A nanobody against an Actinomycetes fimbrial protein

The surface covered by this nanobody was a patch of β-strands on an isopeptide-forming domain-containing fimbrial protein from Actinomycetes. It was rich in alanine and threonine, short side chains that offer a binder little relief to grip, with a few charged residues alongside.

Target sequence: MFSSAGAHGSSGEVPGFTVAKAADPASGTNVAAGQTITYTVTGANTGNTTLDPVVLTDDLSKVLDNATLVDGSLKATVDGVDGAAPTLSGTTLTWTGVLEAGKSVVLTYQVKINEHR

Starting nanobody: DVQLVESGGGLVQPGGSLRLSCAASGRTVSDLDIGWFRQAPGKEREFVVAISWNGRIADAVSLEGRFTISRDNAKNTVYLQINSLRPEDTAVYYCASDRRRRPVPTIGDNAYDYWGQGTLVTVSS

Structure prediction before any mutation:
């Protein structure tokens, strides 16, 4: 069964949120002990409503098995403007904030691959 | 000044795989951020995966790694490998490009200036 959603409604609320993650160097790349990986997590408000609050989480449990978070590397920007950094509690990174329609939050953090003993 | 042509769409069964191509002309793909988006009937266009000019990849977390992007500079082409196809993957798939070199590819479709016409993927239910 198909139906046509009315694209002409002037007051229709269509909330939407998309999350993407990137690594530099890319996942699956051989990385040496002591090498740094930068992770970027992007949350985009793809809808036409303000999202208040947005809670964006990233699970670092597998990353932290073999790497250590670089002190001071947690950062967040909202639509290019620096904001409060995400917090790490245990192995869960959390950012909470407000995203107006069409805005994105970008979280960045770095980890350093543990040295072998 | 860049043209993008998608190909490789078609009818597939659940659990199958498909590789889509995005052939570029007018510019070299390694100078561009290239993203794949999809739009299912009655839904908003959504981000799938992108590769930046310097090779960094951002992928939608909700798609659980079933979508893999790659780039062949010799053929000036970007690929989307789709594995473990599900009926909800039925959509028109678009490639898009942005000349603004970003440290990580953007996931907002409003940042991409040039779009292909799309290729339809239908996964039988």
């Amino acid at each position: 069964m198909f139906s046509s959603a009315g694209a002409h409604g002037s007051s229709g609320e269509v909330p939407g949120f998309t999350v993407a993650k990137a690594a530099d160097p890319a996942s699956g790349t051989n990385v040496a002990a002591g090498q740094t990986i930068t992770y970027t997590v992007t949350g985009a408000n793809t809808g036409n409503t303000t999202l208040d609050p947005v809670v964006l989480t990233d699970d670092l449990s597998k990353v932290l098995d073999n790497a250590t978070l670089v002190d001071g590397s947690l950062k967040a920007t909202v639509d290019g403007v620096d904001g409060a950094a995400p917090t790490l509690s245990g192995t869960t990174l959390t950012w909470t904030g407000v995203l107006e329609a069409g805005k994105s939050v970008v979280l960045t953090y770095q980890v350093k691959i543990n040295e072998h003993r | 000044d860049v043209q993008l042509v998608e190909s490789g769409g078609g009818l597939v069964q659940p659990g199958g795989s498909l590789r889509l191509s995005c052939a570029a002309s007018g510019r070299t793909v390694s100078d561009l951020d290239i993203g794949w988006f999809r739009q299912a009937p009655g839904k908003e266009r959504e981000f799938v995966v992108a590769i930046s000019w310097n090779g960094r990849i951002a992928d939608a977390v909700s798609l659980e790694g079933r979508f893999t992007i790659s780039r062949d500079n010799a053929k000036n082409t970007v690929y989307l490998q789709i594995n473990s196809l599900r009926p909800e993957d039925t959509a028109v798939y678009y490639c898009a490009s942005d000349r603004r070199r970003r440290p990580v590819p953007t996931i907002g479709d409003n940042a991409y200036d040039y779009w292909g016409q799309g290729t339809l993927v239908t996964v039988s239910s």

Residues are numbered sequentially along each chain, without an antibody numbering scheme. All structures here were modeled, and every effect on binding is a prediction drawn from them, not a measurement.

In the starting model, the binder's D59, in the CDR2 loop, and V61, in the framework, made backbone-to-backbone hydrogen bonds with target K21 and V19, respectively. V61 also lay against target V19 and A20, and framework F47 against A20. Binder R56, in CDR2, formed a salt bridge with target D24. From CDR3, V104 rested on target T40, while I107 spanned target T18, A20, T42 and A44. Each trial made one change to the running best and was compared with it.

Trial 1. The change D109→P, in the binder's CDR3, raised computed binding. Neither the aspartate nor the proline kept a steady contact with the target, so the contacts did not explain the gain. Proline restricts the backbone and carries no charge, and it may have helped hold the loop in a useful shape. This variant became the running best.

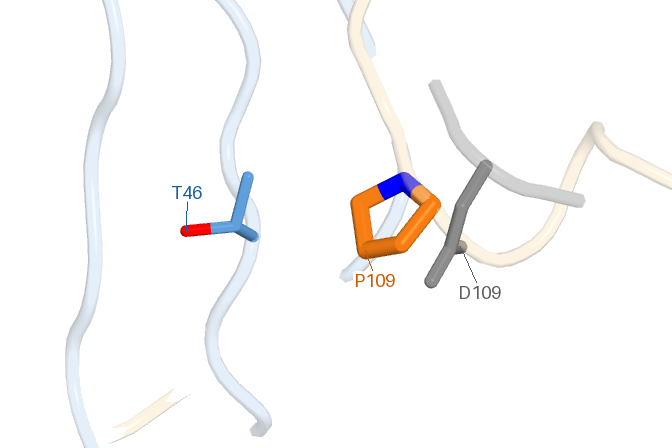
D109→P near target T46, with the old side chain in gray, the new one in orange and target residues in blue. These views use one predicted model apiece and draw its polar contacts as dashes; the text follows the consensus of the predictions, so the two can differ.

Trial 2. With V104→I in CDR3, computed binding stayed about level. Valine had rested on target T40, and isoleucine, one carbon larger, kept that contact while also reaching target A22. There was evidently room for the extra carbon, but touching more of the target brought no clear benefit. The running best kept V104.

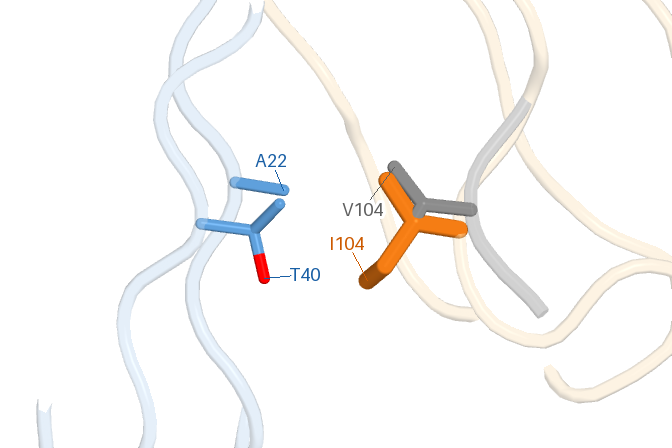
V104→I, shown with target A22 and T40.

Trial 3. R56→I, in CDR2, was predicted to destabilize the complex severely. Arginine had lain against target D24 and paired its positive charge with that carboxylate. Isoleucine cannot form a salt bridge, and the variant could not be placed on the target with confidence. A plausible reading was that this version of the binder relied on the charge pair to hold its position. R56 stayed.

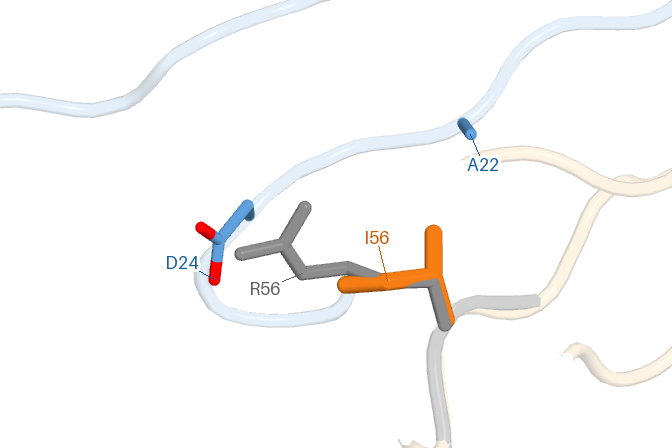
R56→I, overlaid on the earlier design's pose, with target A22 and D24.

Trial 4. Computed binding went down with A58→L in CDR2. The alanine had only grazed target A20, K21 and A22, whereas leucine pressed against each of them. Fuller contact would ordinarily seem helpful, so it did not account for the loss. Leucine's shape may have fitted awkwardly beside the backbone hydrogen bond from binder D59. The change was dropped.

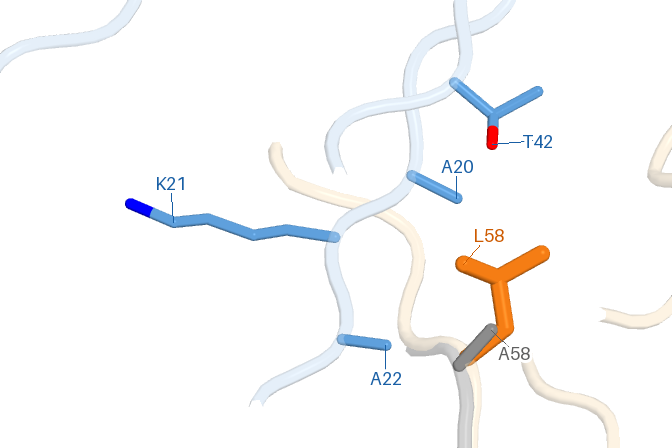
A58→L, shown with target A20, K21, A22 and T42.

Trial 5. V104→T in CDR3 left computed binding essentially unchanged. Threonine has nearly the shape of valine, with a hydroxyl in place of one methyl, and it sat on target T40 as valine had. Elsewhere, the binder's framework E44 picked up a contact with target V14. Position 104 seemed to tolerate some polarity in a side chain of this shape, but the change was not carried forward.

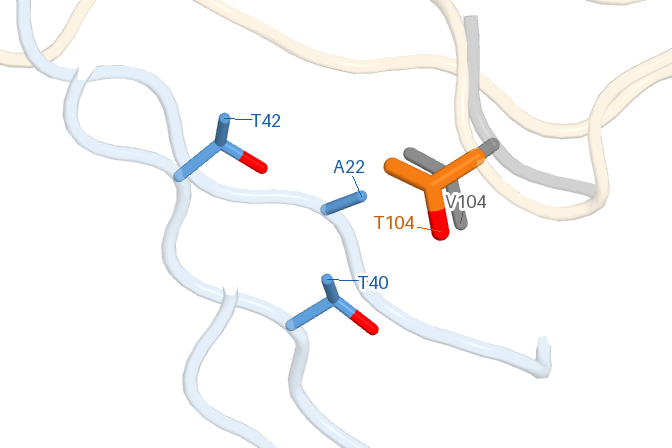
V104→T, shown with target A22, T40 and T42.

Trial 6. R56→V in CDR2 sent computed binding sharply down. The short, neutral valine gave up the salt bridge with target D24, and no reliable bound arrangement emerged. As in trial 3, the result suggested that the binder at this stage could not spare the arginine, which was retained.

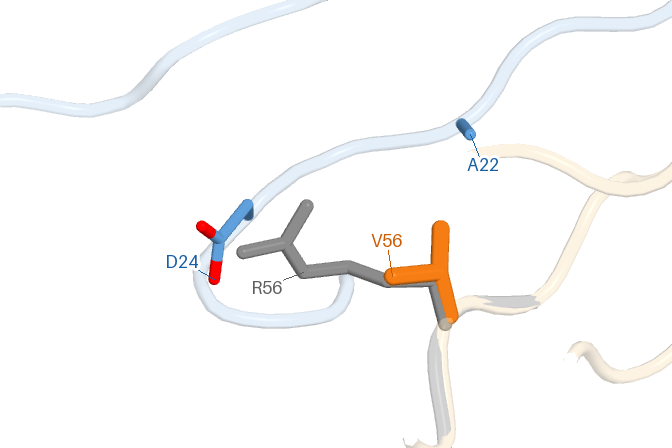
R56→V, overlaid on the earlier design's pose, with target A22 and D24.

Trial 7. For R56→W, the prediction was a strongly destabilized complex. Tryptophan offers a broad aromatic face but no positive charge to pair with target D24, and the binder's placement again became uncertain. Bulk was apparently no substitute for what arginine supplied in this setting. The running best still differed from the start only by D109→P.

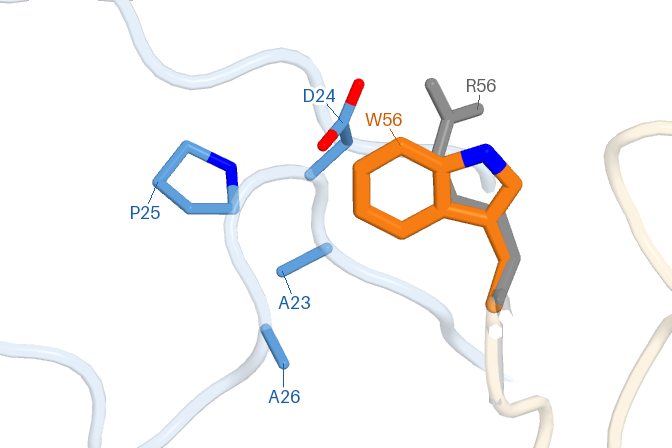
R56→W, overlaid on the earlier design's pose, with target A23, D24, P25 and A26.

Trial 8. G108→L, in CDR3, was predicted to stabilize the complex. Glycine, which has no side chain, had made no lasting contact with the target. Leucine settled against target A44, a residue already touched by the binder's I107. The gain probably came from covering more of that alanine's nonpolar surface, and replacing a flexible glycine may also have steadied the loop. L108 joined P109 in the running best.

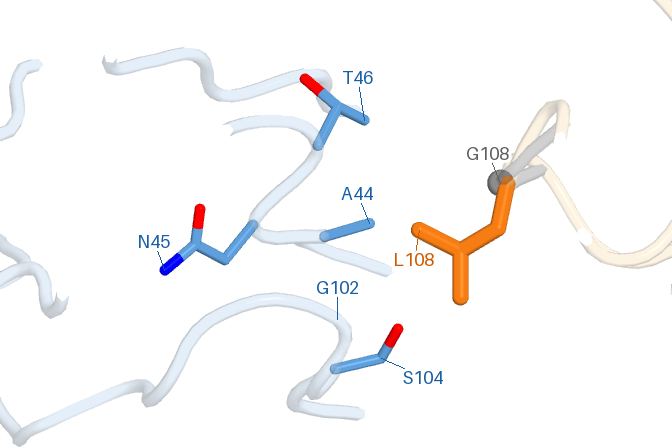
G108→L, shown with target A44, N45, T46, G102 and S104.

Trial 9. R56→I, now made on the binder carrying L108, drove computed binding up. The salt bridge was gone, but isoleucine still lay against target D24. The same change had been very damaging in trial 3, and the only difference between the two settings was G108→L. Perhaps the added CDR3 contact secured the binder well enough to make the charge pair dispensable, although the contacts did not show why isoleucine then surpassed arginine. A verdict on a change can depend on the rest of the design, and I56 was carried forward.

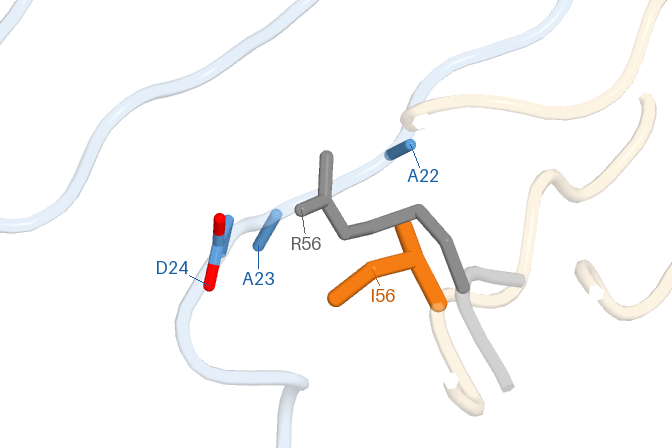
R56→I, shown with target A22, A23 and D24.

Trial 10. Computed binding rose with A58→I in CDR2. Where alanine had only brushed target K21 and A22, isoleucine fitted against A20, K21 and A22, and binder L108 gained a contact with target G102. Leucine had reached the same stretch in trial 4 and lowered computed binding, so filling the space was not a sufficient explanation. Isoleucine branches closer to the backbone, which may have suited this strand better, but the binder had also acquired L108 and I56 in the meantime. I58 entered the running best.

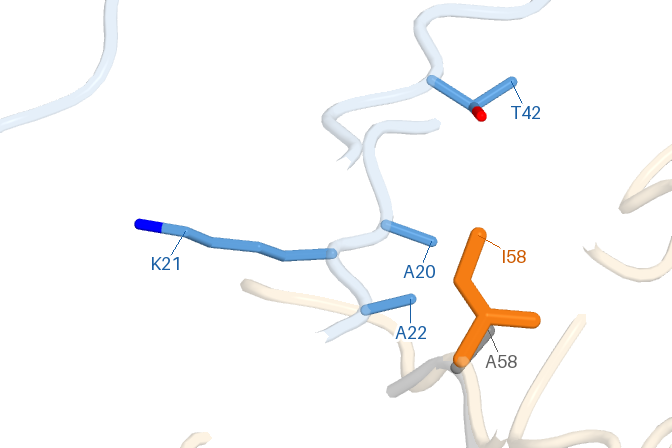
A58→I, shown with target A20, K21, A22 and T42.

Trial 11. I107→F, in CDR3, caused a large fall in computed binding. Isoleucine had nestled among target T18, A20, T42 and A44, against the methyl groups of these small residues. With phenylalanine, the model gave no trustworthy position for the binder. The rigid ring was probably too large or too flat for that spot, and I107 remained.

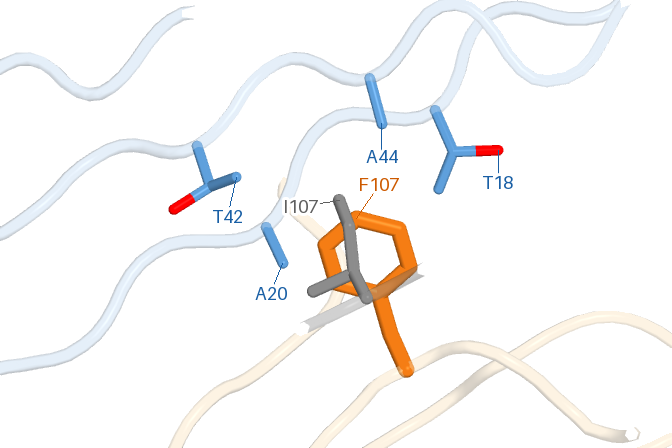
I107→F, shown with target T18, A20, T42 and A44.

Trial 12. I107→T was also predicted to destabilize the complex greatly. Threonine keeps isoleucine's branching near the backbone but is shorter and polar, and this variant had no dependable pose either. It likely offered too little nonpolar surface to span target T18, A20, T42 and A44. Together with trial 11, this pointed to a narrow requirement for size and character, so the isoleucine stayed.

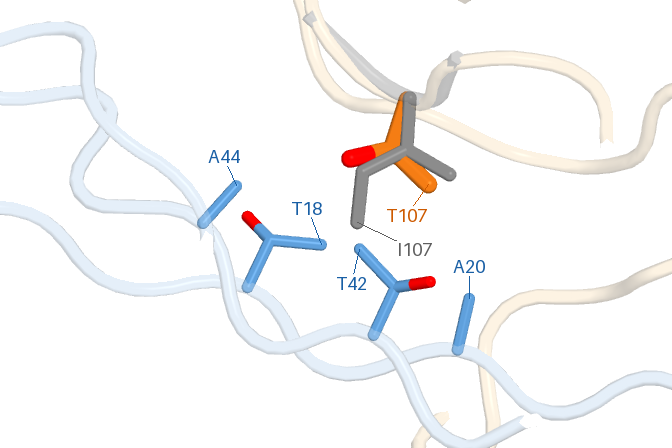
I107→T, overlaid on the earlier design's pose, with target T18, A20, T42 and A44.

Trial 13. I57→E, in CDR2, made no appreciable difference to computed binding. Both isoleucine and glutamate only skimmed target K21, A22 and A23, and no salt bridge with K21 appeared. Indifference to so large a chemical change suggested that this side chain pointed mostly away from the target, as often happens when both neighbors in the chain face it. The running best was unchanged.

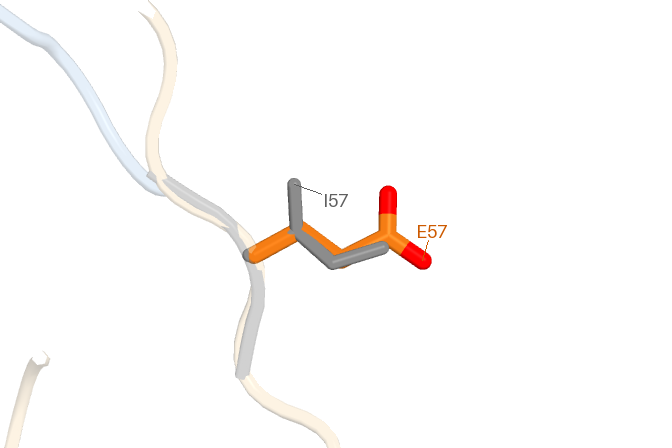
I57→E, with no target residue close enough to be drawn.

Trial 14. V104→N in CDR3 lowered computed binding. Asparagine still touched target T40, but binder L108 lost its contact with target G102. Valine, isoleucine and threonine all branch at the first side-chain carbon and had performed alike in an earlier version of the binder. Asparagine lacks that branch and is more polar, so it may have supported the loop less well, with effects reaching L108. V104 was kept.

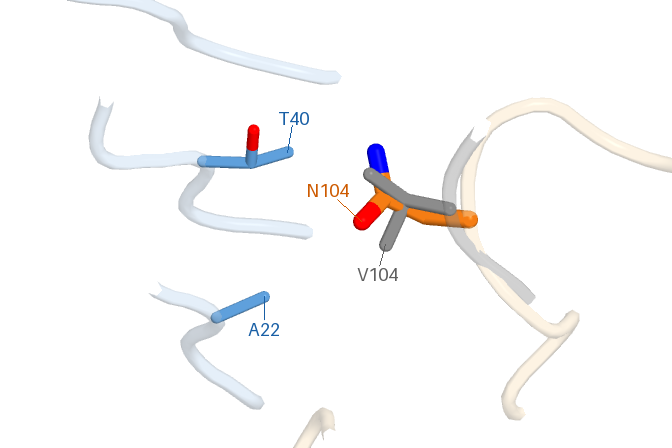
V104→N, shown with target A22 and T40.

Trial 15. After I107→L in CDR3, computed binding held roughly steady. Leucine covered target T18, A20, T42 and A44 just as isoleucine had, and binder E44 gained a contact with target V14, which again came with no clear benefit. The two side chains share their size and nonpolar character, which seemed to matter more here than the position of the branch. The running best retained I107.

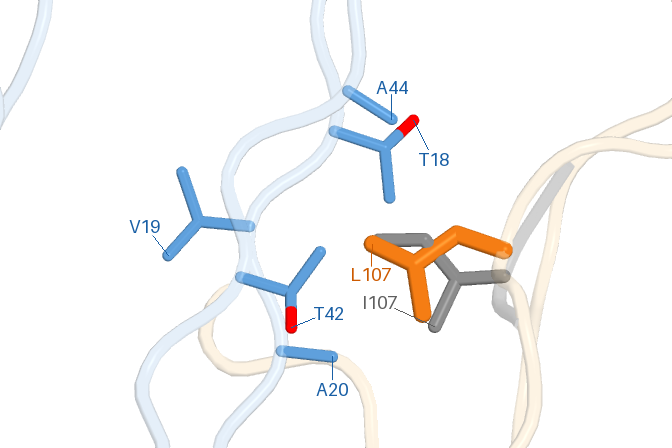
I107→L, shown with target T18, V19, A20, T42 and A44.

Trial 16. I57→V in CDR2 was predicted neither to stabilize nor to destabilize the complex noticeably. Valine, like isoleucine, stayed at the fringe of target K21, A22 and A23. This agreed with trial 13 in suggesting that the side chain contributed little to the interface. The change was not adopted.

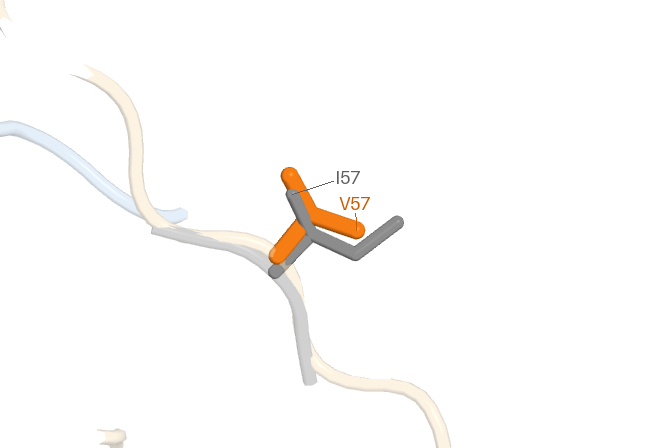
I57→V, with no target residue close enough to be drawn.

Trial 17. With L108→E in CDR3, computed binding dropped steeply. Leucine had lain over target A44 and G102, whereas the glutamate variant could not be confidently positioned. Neither alanine nor glycine has a side chain that can pair with a carboxylate, so bringing a charge here probably cost hydration as well as nonpolar contact. L108 stayed.

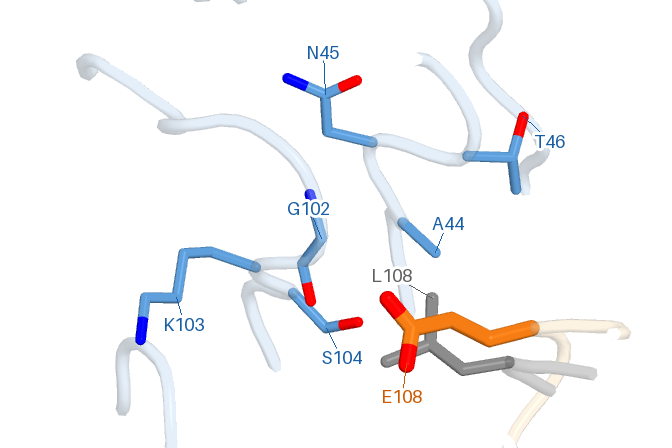
L108→E, shown with target A44, N45, T46, G102, K103 and S104.

The best design overall was the one from trial 10, carrying R56→I, A58→I, G108→L and D109→P. Its computed binding was far above that of the starting nanobody, and its interface was predicted with confidence.

Final nanobody: DVQLVESGGGLVQPGGSLRLSCAASGRTVSDLDIGWFRQAPGKEREFVVAISWNGIIIDAVSLEGRFTISRDNAKNTVYLQINSLRPEDTAVYYCASDRRRRPVPTILPNAYDYWGQGTLVTVSS

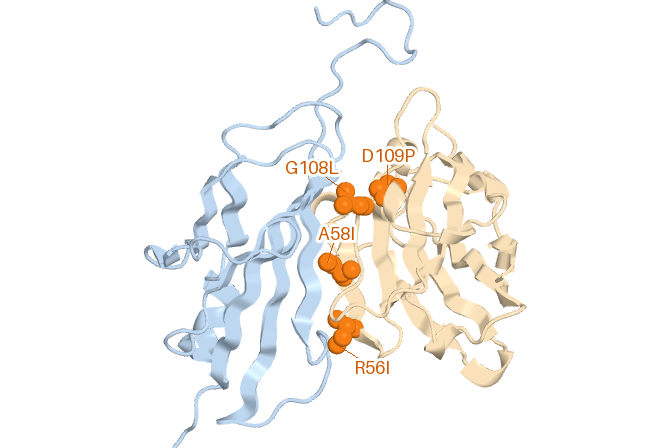
The whole final complex, with the target in pale blue, the binder in pale orange and the side chains that differ from the start as orange spheres.

For this target, the predictions favored medium-sized aliphatic side chains laid over its alanines and threonines. Binder position 107 needed isoleucine or leucine against target T18, A20, T42 and A44, and leucine at 108 extended that cover across A44 and G102. Isoleucine at 58 suited target A20 through A22, while valine, isoleucine or threonine served at 104, over target T40. Proline was favored at 109 without steady contact, and position 57 accepted both replacements tried. Binder F47, D59 and V61 were never varied, but their contacts with target V19 through K21, including the backbone hydrogen bonds, persisted in the final model.

The predictions argued against phenylalanine or threonine at binder position 107, glutamate at 108, asparagine at 104 and, in the one setting tested, leucine at 58. Opposite target D24, they favored arginine at 56 over isoleucine, valine or tryptophan while position 108 was glycine, and isoleucine over arginine once L108 was in place. They thus favored keeping that salt bridge until CDR3 had gained its extra nonpolar hold on the target.